# Fitting a minibinder to a Rugamonas Cache domain

The surface this binder covers is a patchwork of loops and short strands on a Cache domain-containing protein from Rugamonas, together with part of its N-terminal helix. The binder is a 70-residue miniprotein with three helices.

The target: MMRRLFLRAALLLAAGGYLHGAGAAEGHATLDEAQAMVRKAAAYLKKNGIDKAVAEVNQPKGQFVDRDLYVTILDGKNINLAHGANQKLVGKDLSEMRDADGTYIARQRNEVLKTKNEGSINYRFLNPVSGKIEPKTMFFTKVDGYVVSCGAYTP

The starting binder: QKEEEKRRKLYEELEDIYEELQQLKSAGSSASSSDREEVKKEIDELRKLAEDDPQVMFLLEMVLQRFGNV

Folding the sequences together gives this model.
């Protein structure tokens, strides 16, 4: 547990300067951008079908990845069919995924989807660009029995 | 209660590994082979500690993809 602290001796200087610039996360996508991305991916799925949508979403440098935005597509059993941040995550069952605080992400999304075709939820999750557990708003919509999602981190 | 605390500690270790990988990437060829091997051992320890927790492995793979060439 404490063994890694000796490798970290140089971190202190960076943290001080970083705190002064707390509002300057320039690579950070906005909530409007995340909502636009989910709508773009949903339209793509509707027009081109699930196979083309999965192939396109799984491209890490494709049109459905932008800064810290990435799209995911789940089937009706919460199986991850496509993940823009890491396609090795395809096939994983996300029904029991919890955030760092123990929040059940899929359960909260599925409660919204009981009464609406789209919506958003909030939870804390790892930001793969910053490496920190950060607040996130996830936008999602149902399209042809699939759930298309994209979130923005709101530090 | 114990499972929640174990999960939080594993997330903290994940953040530590991310920072170490960033330092290795920033140092490039200046990083010693022993520094690289120590980080590799820490990743292997996290995989072992989290082998029955597919969510932590999910998050670890997200971090490793970010640094795939380090």
């Amino acid at each position: 547990m404490m063994r890694r602290l000796f490798l970290r001796a140089a971190l202190l200087l960076a943290a001080g300067g970083y705190l002064h610039g707390a509002g300057a996360a320039e690579g950070h996508a906005t909530l409007d951008e995340a909502q636009a991305m989910v709508r773009k991916a949903a339209a793509y799925l509707k027009k081109n079908g699930i196979d083309k949508a999965v192939a396109e979403v799984n491209q890490p440098k494709g049109q459905f990845v932008d800064r810290d935005l990435y799209v995911t597509i789940l089937d009706g059993k919460n199986i991850n069919l496509a993940h823009g941040a890491n396609q090795k995550l395809v096939g994983k069952d996300l029904s029991e995924m919890r955030d760092a605080d123990g929040t059940y992400i899929a359960r909260q999304r599925n409660e919204v989807l009981k009464t609406k075709n789209e919506g958003s939820i909030n939870y804390r999750f790892l930001n793969p660009v910053s490496g920190k557990i950060e607040p996130k708003t996830m936008f999602f919509t149902k399209v042809d029995g699939y759930v298309v999602s994209c979130g923005a981190y709101t530090p | 209660q114990k499972e929640e605390e174990k999960r939080r500690k594993l997330y903290e270790e994940l953040e530590d590994i991310y920072e170490e990988l960033q330092q290795l990437k920033s140092a490039g060829s200046s990083a010693s082979s022993s520094d690289r091997e120590e980080v590799k051992k820490e990743i292997d320890e996290l995989r072992k500690l989290a082998e029955d927790d597919p969510q932590v492995m999910f998050l670890l793979e997200m971090v490793l993809q970010r640094f795939g060439n380090v």

Every structure and binding effect here comes from prediction, and none has been measured. Each mutant carries a change to the binder and is compared with the parent, the best design up to that point.

## Helices 3 and 1 against the target's loops

Q: What does E61K do in helix 3?

A: It makes a poorer predicted binder. The parent's E61 hydrogen-bonds through its backbone to the target's N86, while the mutant cannot be placed with confidence. Lysine could keep a backbone bond, so the trouble may be its positive charge near the target's K88.

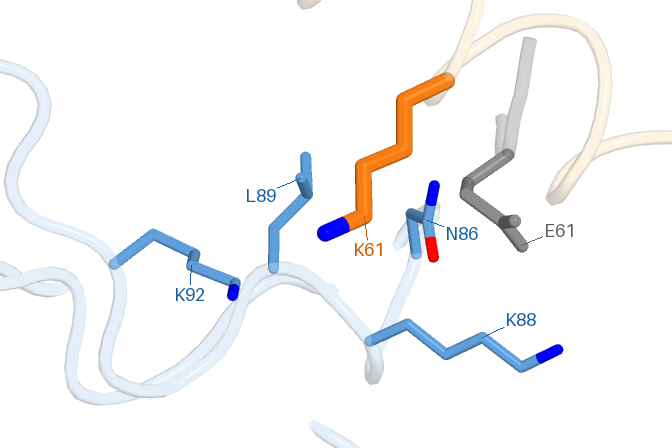
E61K near the target's N86, K88 and L89, with the old side chain gray, the new one orange and target residues blue. Each close-up shows one of several predicted models, with close polar atoms joined by dashes; a bond that most other predictions lack is treated as absent in the text.

Q: How does L59V, also in helix 3, fare?

A: The change is computed to be unfavorable. Leucine rests against the target's F125, and with valine no reliable pose emerges. The shorter side chain may fall short of that aromatic ring.

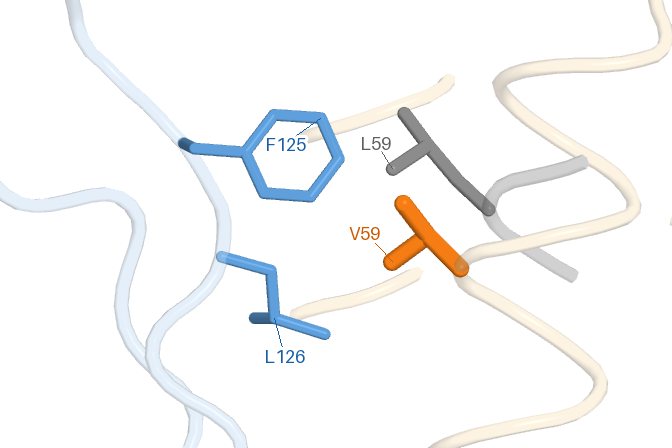
L59V beside the target's F125 and L126.

Q: What about Y18N in helix 1?

A: This mutant is a poorer predicted binder, with an uncertain placement. Tyrosine hydrogen-bonds to the backbone of the target's P128 and V129 and lies along V129, S130 and G131. Asparagine can also form hydrogen bonds, but probably lacks the necessary reach and broad surface.

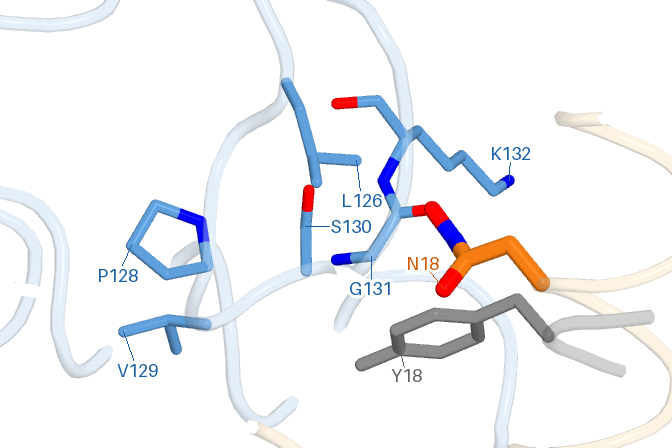
Y18N with the target's P128 through G131.

Q: What happens with L59M?

A: It gives a better predicted binder and becomes the parent. Methionine keeps the target's F125 and adds L126 and I133. Taken with valine, this suggests that the hydrophobic patch rewards reach. Elsewhere, the binder's R66 gains a hydrogen bond to the backbone of target P128, while its Y11 loses one to the backbone of target R98.

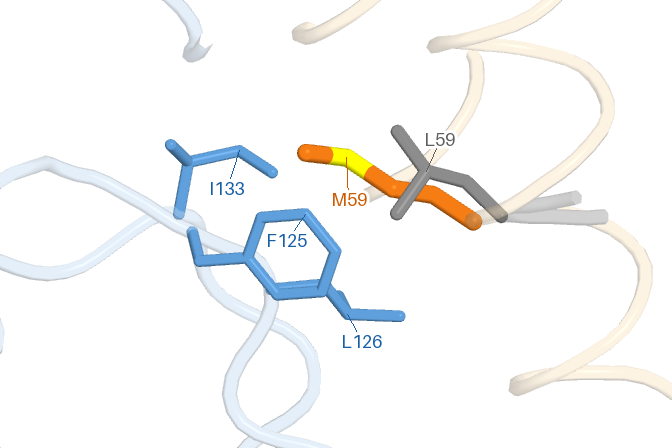
L59M among the target's F125, L126 and I133.

## Around the target's P128 loop

Q: Where does E19I, in helix 1, leave the design?

A: Behind the parent: it is computed to be unfavorable. Glutamate forms a salt bridge with the target's K132, which isoleucine cannot do. Losing that charge pair may be why the mutant has no dependable pose.

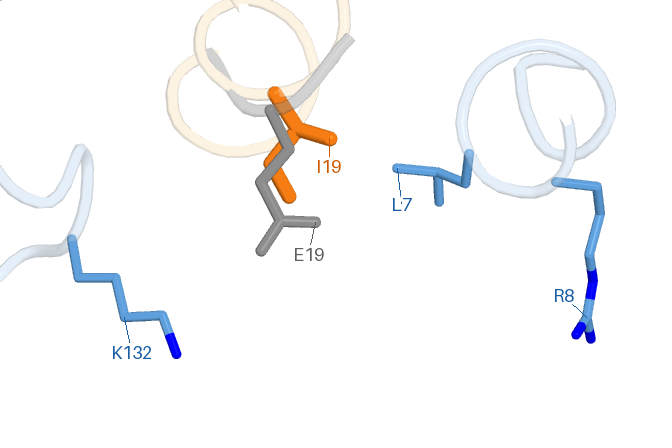
E19I near the target's L7, R8 and K132.

Q: And Y18I?

A: It is a much poorer predicted binder, and its position on the target is unresolved. Isoleucine offers neither tyrosine's hydroxyl for the backbone of target P128 and V129 nor its flat ring. With both a polar and a hydrophobic substitute falling behind, the loop seems to favor tyrosine's combination of the two.

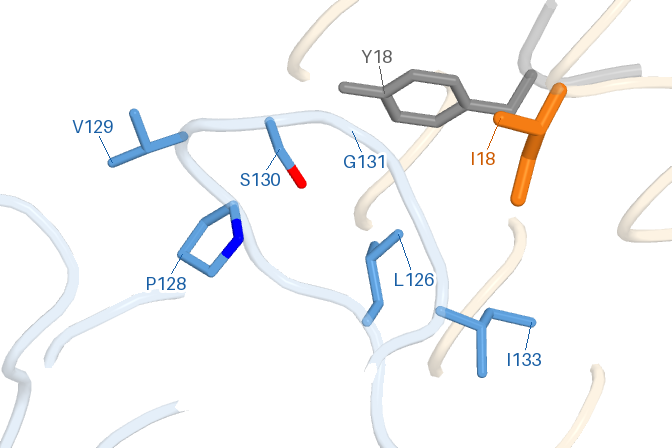
Y18I alongside the target's P128 through G131.

Q: What is the effect of R66Q, late in helix 3?

A: It is computed to be strongly unfavorable. Arginine lies against the target's P128 and V129 and hydrogen-bonds to the P128 backbone. Glutamine, shorter and neutral, may be unable to do both, and no trustworthy pose is found.

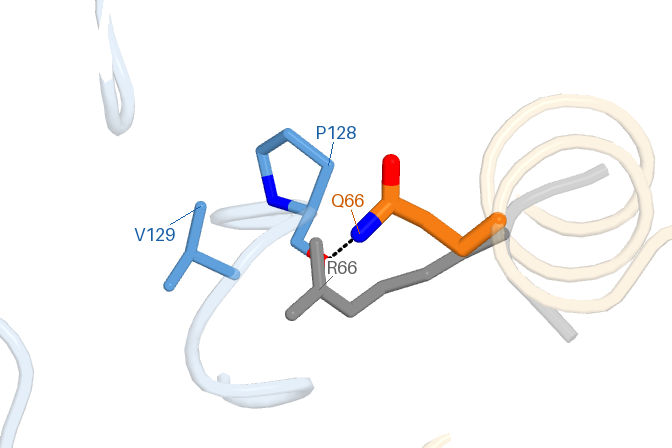
R66Q next to the target's P128 and V129.

Q: How does R66V compare with the parent?

A: This too is a far poorer predicted binder, again without a clear placement. Valine could offer hydrophobic contact to the target's P128 and V129, but its side chain donates no hydrogen bond. Both substitutions point to a role for arginine's length and charged tip.

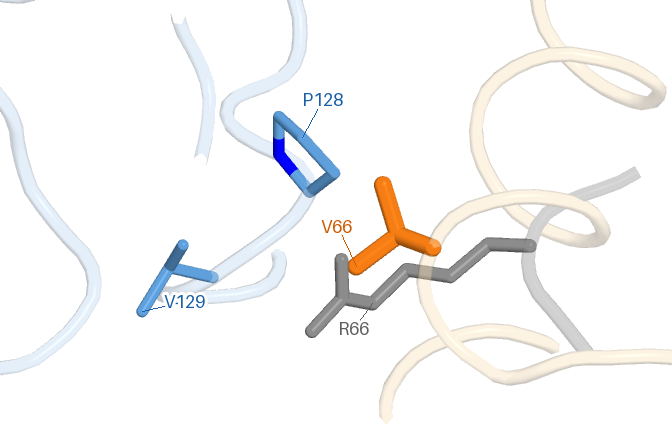
R66V facing the target's P128 and V129.

## The target's N-terminal helix and central patch

Q: What follows from E42D in helix 2?

A: Predicted binding is about the same, and the parent stays. A hydrogen bond from the binder's backbone to the target's R4 gives way to side-chain contact and a salt bridge with that arginine. Either acid seems acceptable here.

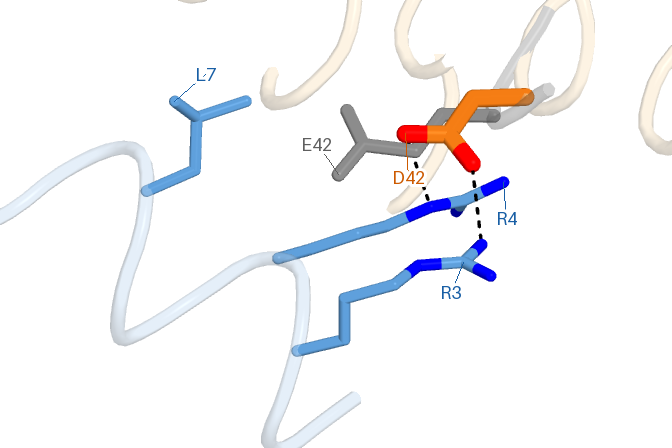
E42D near the target's R3, R4 and L7.

Q: What does F58L do in helix 3?

A: It is computed to be roughly neutral and is not kept. Phenylalanine touches the target's H83, L89, L94, M97 and F125. Leucine gives up H83 and L94 but gains a hydrogen bond from its backbone to N86, and the binder's M59 now reaches target A100. These gains may offset the lost ring.

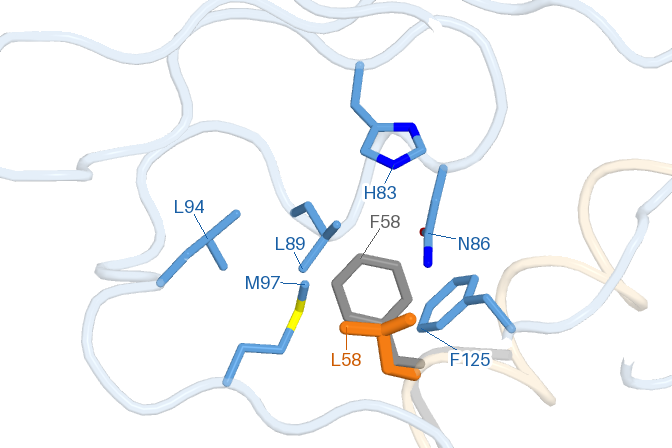
F58L amid the target's H83, L89, L94, M97 and F125.

Q: How does Q23M, in helix 1, turn out?

A: As a predicted binder it is level with the parent, which stays. Glutamine touches the target's L12, whereas methionine meets its R8, L11 and L19. The binder's D16 and L24 also gain contacts along the target's N-terminal helix, so more contact does not automatically mean a better prediction.

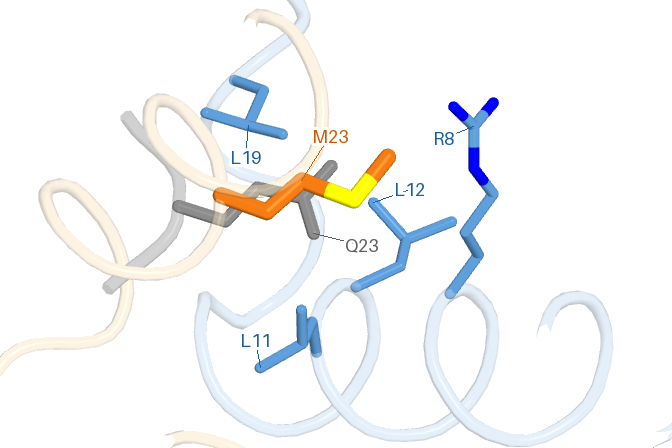
Q23M with the target's R8, L11, L12 and L19.

## The start of helix 3

Q: What comes of P54M?

A: The change is computed to be favorable and is carried forward. Proline has no consistent contact with the target, while methionine reaches its L94, plausibly extending the hydrophobic interface. The binder's D16 and E38 also gain salt bridges to target R3 and R4, respectively, so the benefit may not be entirely local.

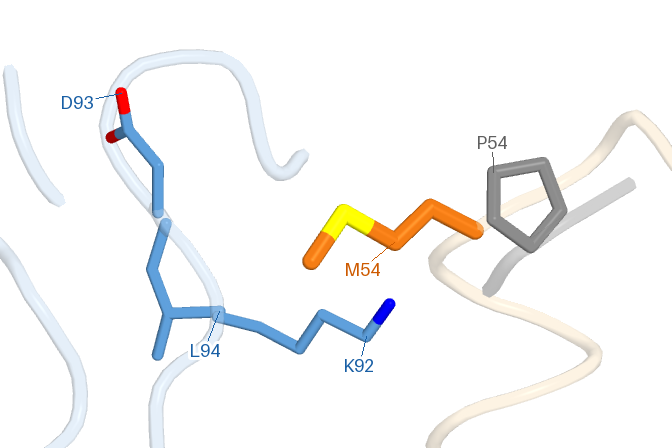
P54M beside the target's K92, D93 and L94.

Q: And Q55T, next door?

A: This mutant is a better predicted binder and takes over as parent. Glutamine at this stage only leans against the target's R98. Threonine keeps that contact, hydrogen-bonds to the R98 backbone and touches D99, perhaps because a short polar side chain fits closely against the loop. The new salt bridges from the binder's D16 and E38 disappear, suggesting they are dispensable.

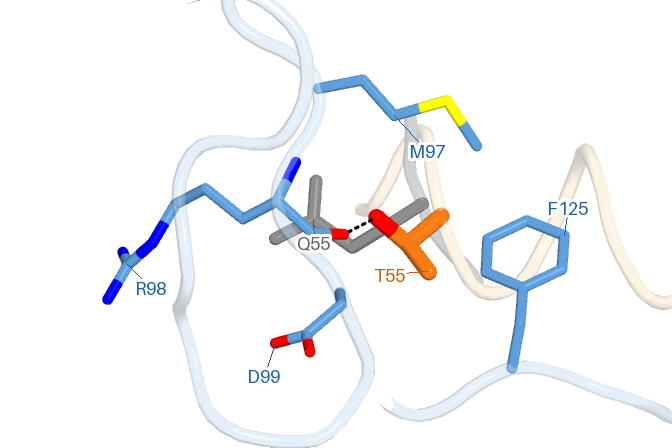
Q55T against the target's M97, R98 and D99.

## Along helix 1

Q: What does Q22I do?

A: It is computed to be unfavorable. Glutamine has no regular partner on the target, and isoleucine gains contact with target L19. The contacts do not explain the decline.

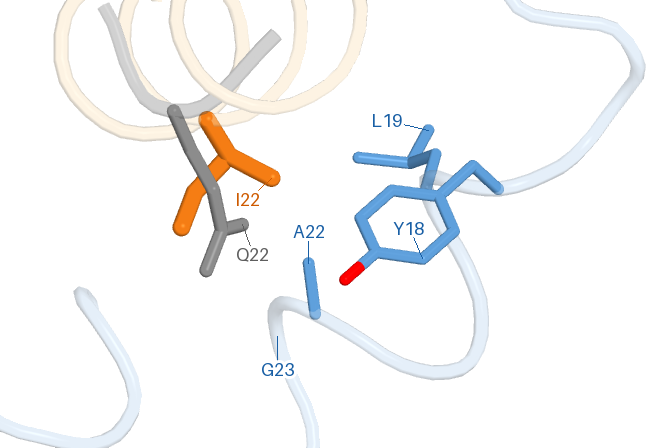
Q22I near the target's Y18, L19, A22 and G23.

Q: What happens with E13G?

A: Predicted binding hardly moves, so the parent is retained. Glutamate's salt bridge to the target's R4 is lost, and glycine makes no lasting contact. That charge pair apparently contributes little.

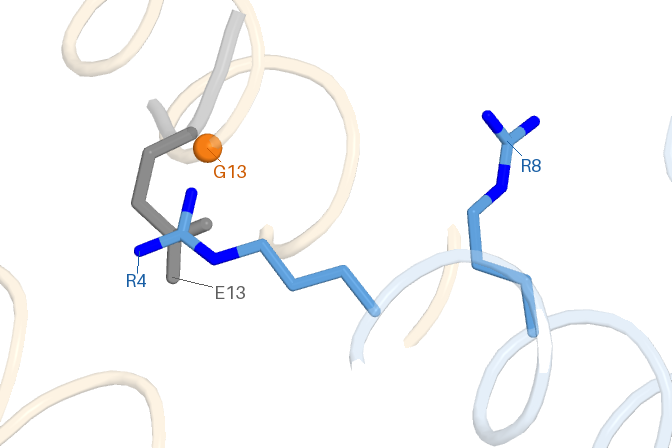
E13G near the target's R4 and R8.

Q: How does Y11L fare?

A: The result is a better predicted binder, which becomes the parent. Both side chains contact the target's A100 and I133, and the binder's R7 now touches A100 too. Tyrosine's hydrogen bond to the backbone of target R98 is already gone in the parent, so the more compact leucine may simply suit this nonpolar spot better.

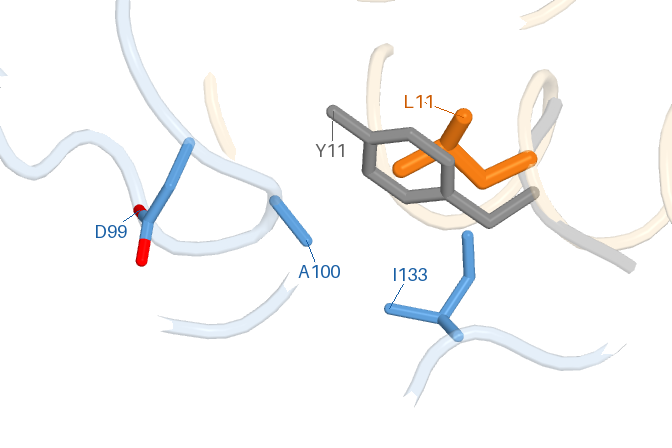
Y11L by the target's D99, A100 and I133.

Q: What is the effect of D16N?

A: It is computed to make little difference and is not adopted. Aspartate's salt bridge to the target's R8 is replaced by a glancing contact with R4, which the binder's E20 also meets. This charge pair, too, looks optional.

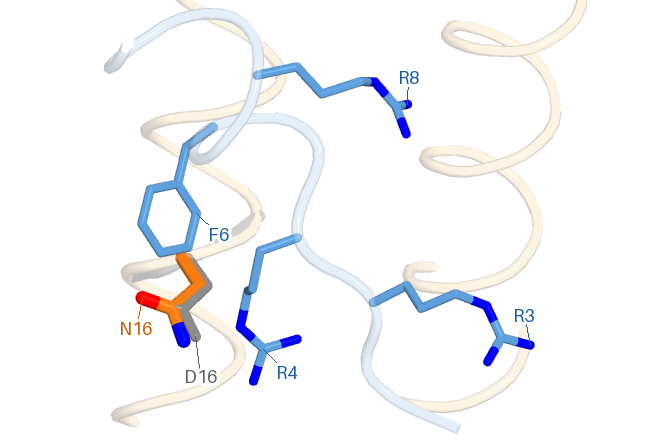
D16N near the target's R3, R4 and R8.

## The whole interface

The best design combines Y11L+P54M+Q55T+L59M. It is a far better predicted binder than the starting design, and its interface is modelled with confidence.

Its sequence: QKEEEKRRKLLEELEDIYEELQQLKSAGSSASSSDREEVKKEIDELRKLAEDDMTVMFMLEMVLQRFGNV

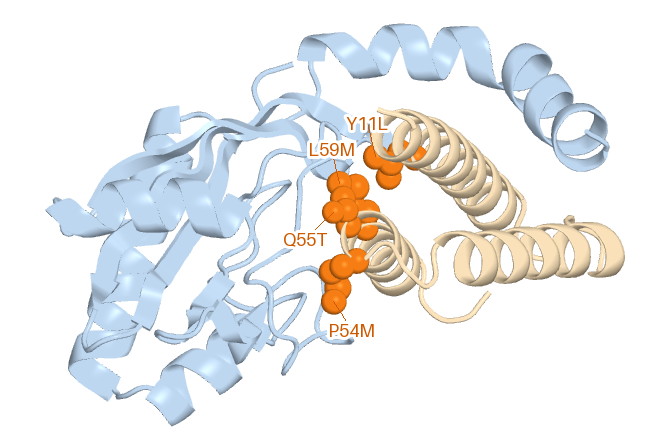
The final complex, with the target pale blue, the binder pale orange and the side chains that differ from the start as orange spheres.

The predictions favor a hydrophobic center on binder helix 3. M59 reaches the target's F125, L126 and I133, while M54 settles against target M97. Position 58 accepts phenylalanine or leucine, and M62, though untested, also contacts target F125 and P128. From helix 1, leucine at 11 suits the target's A100 and I133.

Around that center, the predictions favor specific polar partners. The binder's Y18 and R66 hydrogen-bond to the backbone of the target's P128 loop, and T55 to that of target R98. Binder E19 pairs with target K132, and E61 sits by target K88.

The changes to avoid, on these predictions, are shorter side chains at binder positions 18, 59 and 66, lysine at 61, and isoleucine at 19 or 22. Adding contacts or salt bridges along the target's N-terminal helix brings no clear computed benefit in itself.